# Fitting a helical minibinder to TusB

The target is TusB, a sulfurtransferase complex subunit from a Candidatus Lokiarchaeota archaeon. The site is a largely helical surface where acidic side chains flank a hydrophobic patch that extends onto neighbouring strands.

Target sequence: MNEKNTIVYLYGFSTRRDDLLESLIKILNEQIQQKVNTSIILIQDGVIGTSQKSKIPLALEKLIKLPITIYAIIPDMQARGIDSIDLRNNIKAIDYEDLVDILVASPKIVSWV

Starting binder, 90 residues: SKSPKEKVIRLLKMLAKIFGFSFAEKLVKKFENSDILSDEEYKEILKEFKSVLRSNEGSPGSPRFYIIRKVILEFLIIFKELVAKKEKSQ

Predicted starting complex, target first:
Amino acid sequence: MNEKNTIVYLYGFSTRRDDLLESLIKILNEQIQQKVNTSIILIQDGVIGTSQKSKIPLALEKLIKLPITIYAIIPDMQARGIDSIDLRNNIKAIDYEDLVDILVASPKIVSWV
Amino acid sequence: SKSPKEKVIRLLKMLAKIFGFSFAEKLVKKFENSDILSDEEYKEILKEFKSVLRSNEGSPGSPRFYIIRKVILEFLIIFKELVAKKEKSQ
């Protein structure tokens, strides 16, 4: 694994804004093509649609199919009535200790919040 | 126009004065006299951040907690810039 080419994105805008999330997905595809180890952390309204019980936003459905790691922050899910047990299979629930550890370990952080 | 060091000091002052985190007062004094953190000091800061975030996770909609989280996240991002600059100048 090439640690120097690791990027973490923080995404906090609503996942129902298909145009915005699709713009990020284009960037993520470029990172994947360049073999950059890429992950995304969904926070704030970015957790909307992460529950298996809800209808998945079109752009979020595209996101979860990418070969990247996808996290969602538990407190923001709880604030929006999303239970971690209902989380879609390709999305990992994390707490604040995990959030800090992920941000610290990544050499580059890009904020879309 | 503010340097990464100045931004870090501002964020630490917010944590100390506005939110009452005494660990941040010590760091303000440290950064005013030096721009170097040992690995141990950095680990201690991360431990305090985790503690603050953990103790407030039961109130995720609180405006106070939202601001604290934003300040901590901004610090982590800016501090990586500070570390990256020092590594390049070596």

The structures and binding outcomes here all come from computation, not measurement. Each variant modifies the reference, meaning the best binder so far, and its changes carry forward only if it becomes the new reference.

## Helices 3 and 4 across the site

The first variant combines Ile36Val, Tyr42Ile, Tyr66Ala and Arg69Met, and computed binding goes down. On helix 4, Arg69 starts out with a salt bridge to target Asp76 and a hydrogen bond to target Tyr96, while Tyr66 hydrogen-bonds to target Gln44. Neither replacement can make those bonds, but with no reliable model of the complex, the cause stays open.

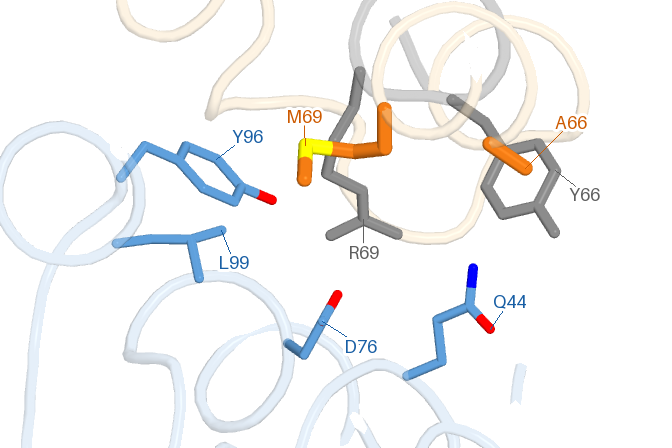
Arg69Met and Tyr66Ala near target Gln44, Asp76 and Tyr96, with old side chains gray, new ones orange and target residues blue. In every panel, a dashed line is a polar contact in that particular model; the text counts only contacts that most of the models share.

Lys80Pro alone is predicted to diminish binding. The lysine hydrogen-bonds to the backbone of target Leu103, Val104 and Ser106, at the end of a helix where exposed carbonyls suit a positive charge. Proline cannot donate those bonds and probably distorts binder helix 4 too.

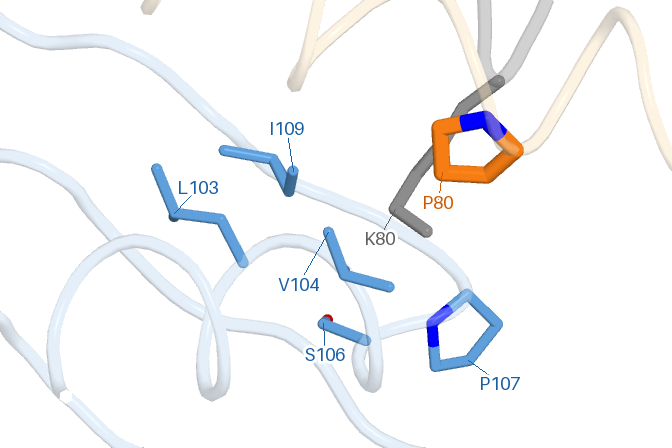
Lys80Pro beside target Leu103, Val104 and Ser106.

With Lys50Arg, Leu53Lys and Phe65Leu, the design is expected to be a weaker binder. In the reference, Lys50 pairs with target Asp101, while Leu53 and Phe65 rest against target Tyr96. A new charge and a smaller side chain may cover that ring poorly, though the variant's placement is uncertain.

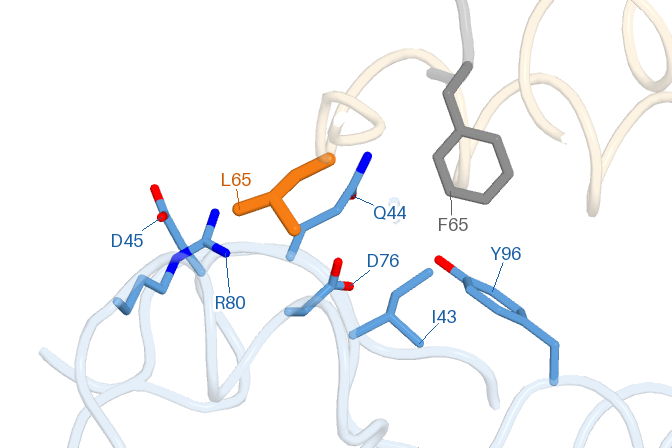
Phe65Leu, overlaid on the reference pose, near target Gln44, Asp76 and Tyr96.

Leu46Phe, Leu53Trp, Arg54Tyr and Lys80Thr together lower computed binding. Arg54 gives up the charge that pairs with target Glu97, and threonine is probably too short for the backbone bonds of Lys80. The new rings at 46 and 53 might also crowd target Val104 and Tyr96, but no dependable structure emerges to check this.

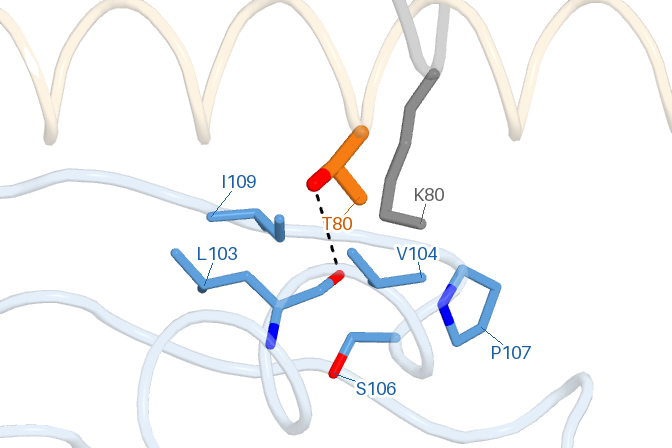
Lys80Thr with target Leu103, Val104 and Ser106.

Leu11Asn, Glu48Leu and Tyr66Ala are predicted to boost binding, and this variant becomes the reference. Positions 11 and 48 make no lasting target contact, and Ala66 drops the bond to target Gln44. Elsewhere, binder Glu57 gains contact with target Pro75, and binder Leu73 with target Leu10. Removing the tyrosine may let the binder settle differently, although no single change can be credited.

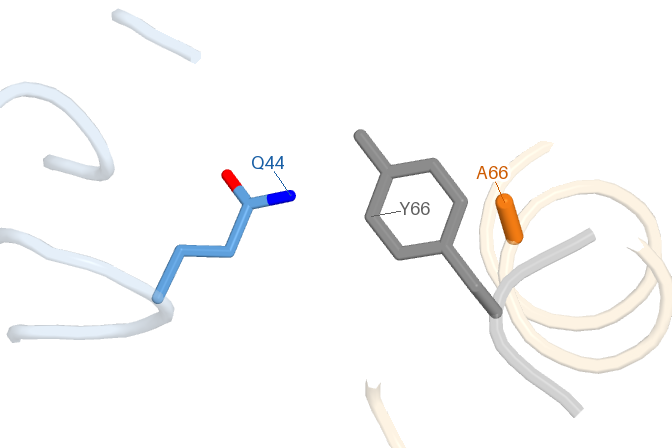
Tyr66Ala next to target Gln44.

## The hydrophobic centre

Leu46Tyr sends computed binding sharply down. This helix 3 leucine lies against target Val104. The variant cannot be placed reliably, which suggests that a large ring with a polar tip fits poorly there.

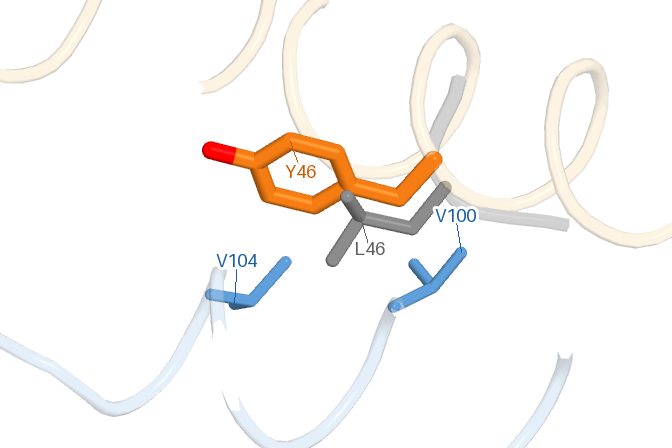
Leu46Tyr facing target Val100 and Val104.

Leu73Met is expected to give a much weaker binder. Leu73 reaches from helix 4 to Leu10 on a target strand. Methionine is also hydrophobic, so the likely issue is shape: a flexible, linear chain replaces a compact, branched one.

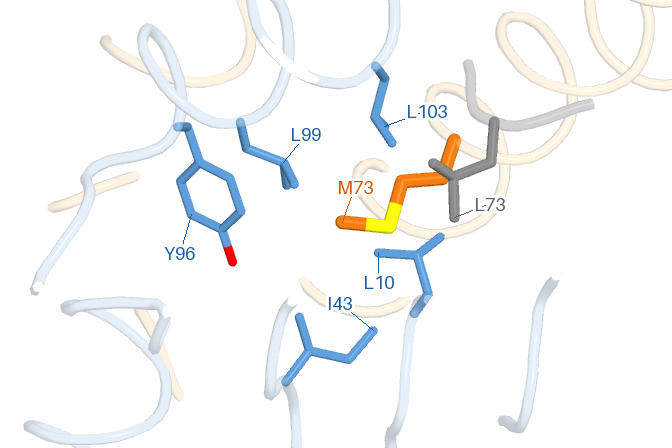
Leu73Met among target Leu10, Ile43, Leu99 and Leu103.

Combining Met14Ile, Phe65Gly and Leu73Met greatly diminishes predicted binding. Met14 has no regular target partner, whereas glycine at 65 removes a ring from target Tyr96. Leu73Met is damaging by itself, so the cost of the other changes is unclear.

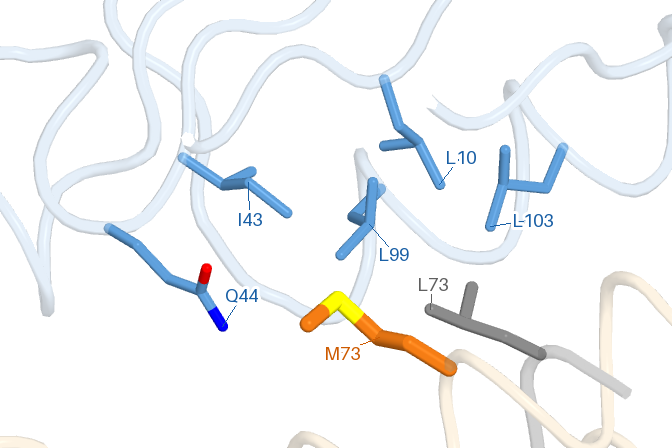
Leu73Met near target Leu10, Ile43 and Gln44.

For Leu53Ala, Arg54Ala and Leu76Ala, computed binding falls steeply. The original side chains meet target Tyr96, Glu97 and Leu103, respectively. Alanine suits helices, but presumably cannot replace the hydrophobic surface and salt bridge removed together here.

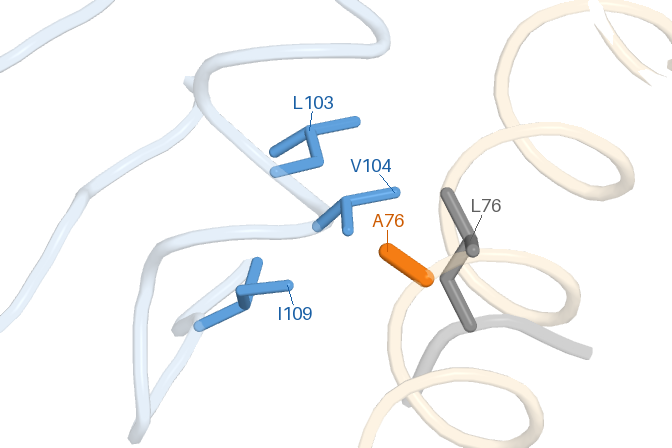
Leu76Ala opposite target Leu103, Val104 and Ile109.

For Ile18Leu, Leu46Ala, Arg69Met and Leu76Phe, computed binding rises steeply, and all four enter the reference. Where Leu76 touched target Leu103, Phe76 spans target Val100, Leu103 and Val104. Ala46 only grazes that patch and may make room for the ring, while binder Tyr42 now leans on target Val104.

Arg69, which by this stage lacks its original salt bridge, lay against target Gln44 and Tyr96. Met69 contacts target Tyr96 and Leu99, and position 18 stays off the interface. Better hydrophobic fit is a plausible explanation, but the gain belongs to the whole set.

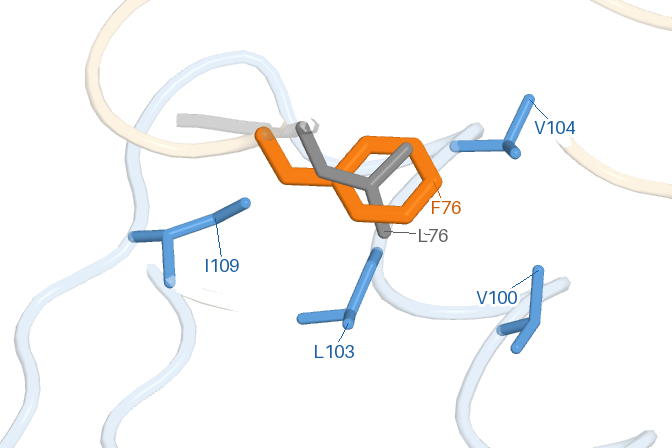
Leu76Phe opposite target Val100, Leu103, Val104 and Ile109.

## Behind and around the contact face

Ala24Leu is expected to make a stronger binder and is carried forward. Neither side chain at this helix 2 position holds contact with the target, so the contacts do not explain the result. Improved packing within the binder is one possibility.

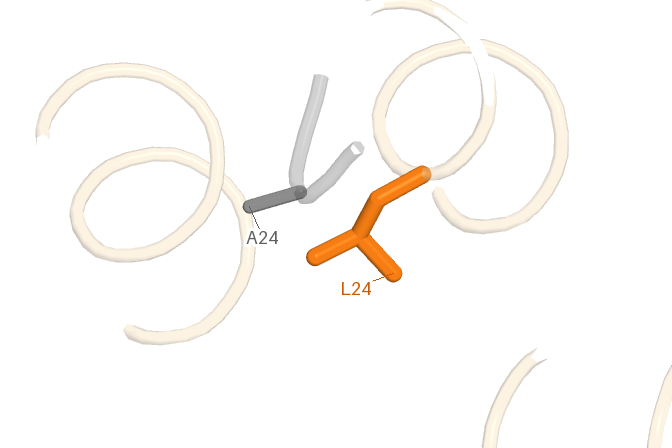
Ala24Leu, with the old binder overlaid on the new pose and no target residue close enough to draw.

Ser38Thr, Phe65Gly and Ile77Val bring computed binding down. Position 38 is off the interface and Val77 still reaches target Ile109, but Gly65 loses target Tyr96. Binder Glu57 and Lys80 also lose their packing against target Pro75 and Pro107, respectively. The missing ring is a reasonable suspect, especially as glycine can loosen a helix.

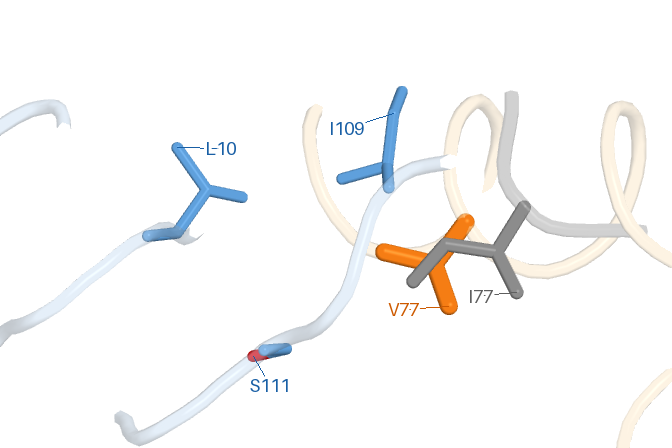
Ile77Val beside target Leu10, Ile109 and Ser111.

## The acidic rim and the patch beside it

Ala46Arg, Lys50Arg and Pro60Phe are predicted to diminish binding greatly. Both arginines form salt bridges with target Asp101, Arg50 also pairs with target Glu97, and Phe60 adds contact with target Tyr96. However, position 50 leaves target Val100, Met69 leaves target Leu99, and Glu57 leaves target Pro75. Extra charge pairs apparently do not compensate for disturbed packing.

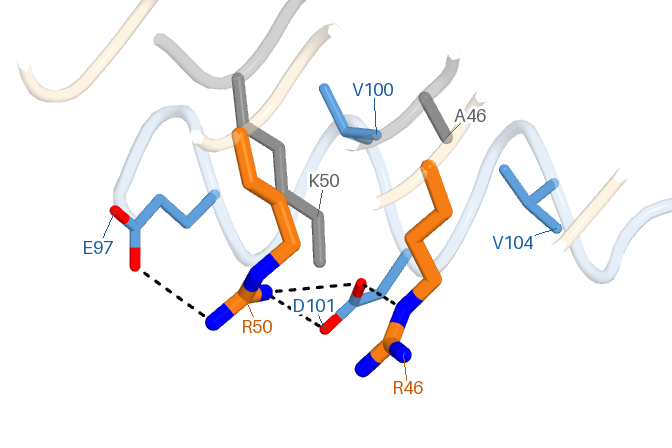
Lys50Arg and Ala46Arg facing target Glu97, Val100, Asp101 and Val104.

A variant with Pro60Gly, Lys70Asn and Leu73Met is expected to bind far more weakly. Gly60 gives up the loop's contact with target Pro75, and Asn70 merely brushes target Gln44. Met73 reaches target Ile43 as well as Leu10, but binder Met69 loses target Leu99. This fits the earlier Leu73Met result, perhaps compounded by a floppier loop.

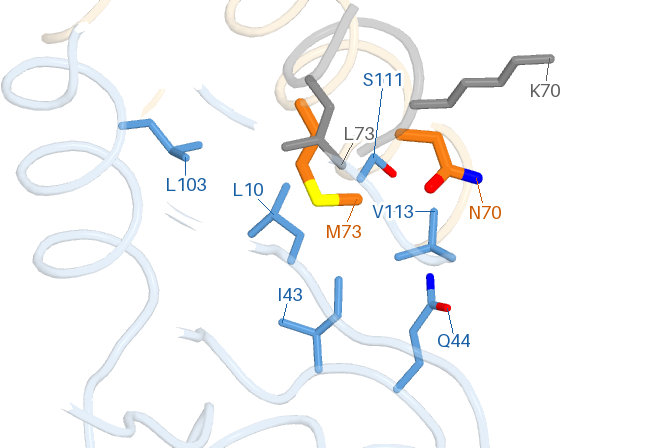
Leu73Met and Lys70Asn near target Leu10, Ile43 and Gln44.

With Phe49Leu, Phe76Thr, Ile77Val and Glu87Ala, computed binding drops a long way. In the reference, Phe76 covers target Val100, Leu103, Val104 and Ile109, a surface that small, polar threonine is unlikely to span. Trimming positions 49 and 77 may add to the loss, but the complex is too uncertain to tell.

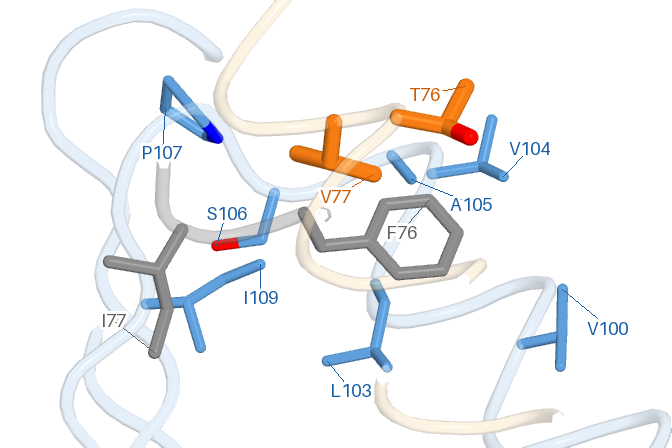
Phe76Thr and Ile77Val, overlaid on the reference pose, near target Val100, Leu103, Val104 and Ile109.

Tyr42Val, Phe49Val and Lys50Glu strongly reduce predicted binding. Glutamate replaces the partner of target Asp101 with a like charge, also close to target Glu97. The valines remove one ring resting on target Val104 and another skimming target Val100. Repulsion and lost packing are both plausible, with no trustworthy pose to separate them.

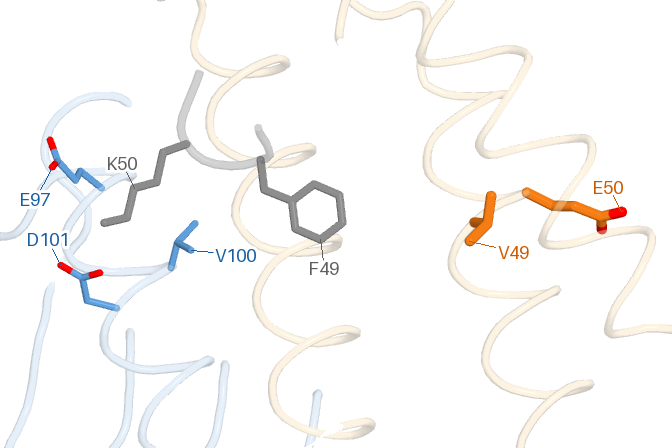
Lys50Glu and Phe49Val, overlaid on the reference pose, beside target Glu97, Val100 and Asp101.

## The binder loop and its neighbours

Leu53Phe, Pro60Trp, Leu73Tyr and Glu87Ser are expected to yield a much weaker binder. Each new aromatic touches more of the target, with Tyr73 adding target Ile43 and Leu99, while position 87 stays clear. Yet binder Lys50 loses target Val100, and Glu57 loses target Pro75 and Tyr96. The added bulk may displace neighbours that already fit.

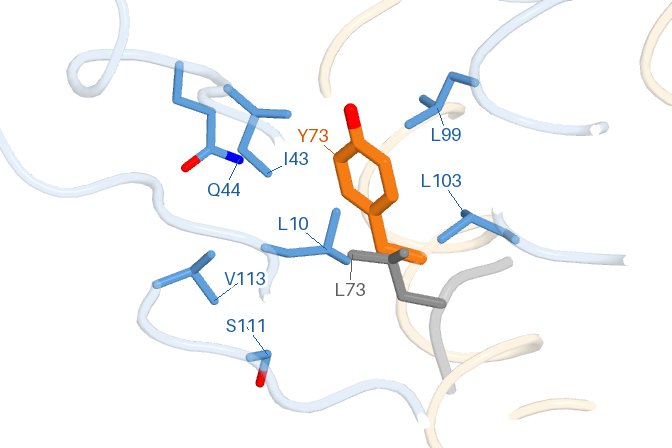
Leu73Tyr among target Leu10, Ile43 and Leu99.

Leu53Met, Arg54Leu, Glu57Leu and Pro60Val leave computed binding about level, so the reference stands. Met53 and Leu57 keep their predecessors' partners, Leu54 trades the salt bridge with target Glu97 for simple packing, and Val60 adds target Tyr96. Binder Met69 and Lys80 lose contact with target Leu99 and Pro107, respectively. Either this edge is tolerant, or gains and losses cancel.

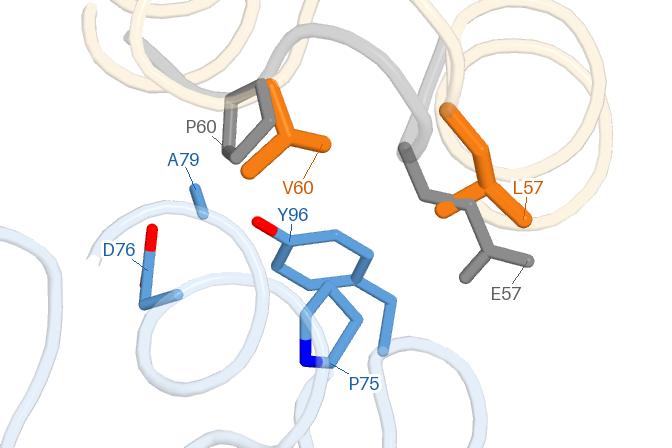
Pro60Val and Glu57Leu near target Pro75, Asp76, Ala79 and Tyr96.

## The whole interface

The best design carries Leu11Asn, Ile18Leu, Ala24Leu, Leu46Ala, Glu48Leu, Tyr66Ala, Arg69Met and Leu76Phe. It is predicted to bind far better than the start, with a confidently modelled interface.

Final sequence: SKSPKEKVIRNLKMLAKLFGFSFLEKLVKKFENSDILSDEEYKEIAKLFKSVLRSNEGSPGSPRFAIIMKVILEFFIIFKELVAKKEKSQ

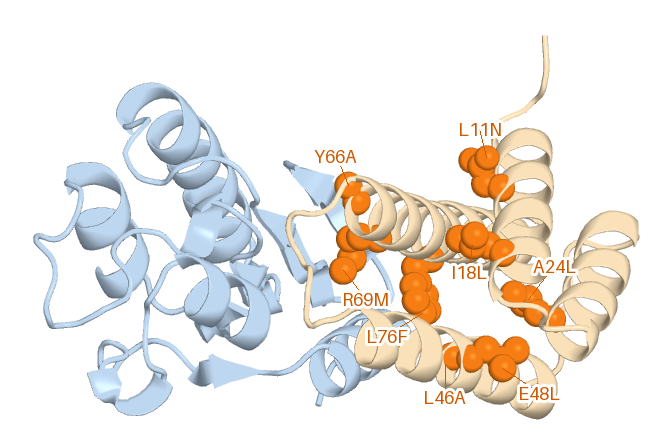
The final complex, with the target pale blue, the binder pale orange and side chains that differ from the start as orange spheres.

The predictions favor a closely fitted hydrophobic face on binder helix 4. Phe65 and Met69 meet target Tyr96, Leu73 meets target Leu10, and Ile77 meets target Ile109. Phe76 spreads over target Val100, Leu103 and Val104, accompanied by a small Ala46 on helix 3. Binder Tyr42 and Leu53 extend the cover over target Val104 and Tyr96.

At the borders, they favor Lys50 against target Asp101 and Lys80 against the backbone at the end of that target helix. Binder Arg54 pairs with target Glu97, and Glu57 and Pro60 rest on target Pro75, though this edge also accepts a set of medium-sized hydrophobic replacements.

The clearest things to avoid are methionine at 73, tyrosine at 46 and proline at 80, each predicted to weaken binding alone. Combined changes also argue, less directly, against glycine at 60 or 65, a small residue at 76, an acid at 50, and bulky aromatics at 53, 60 or 73.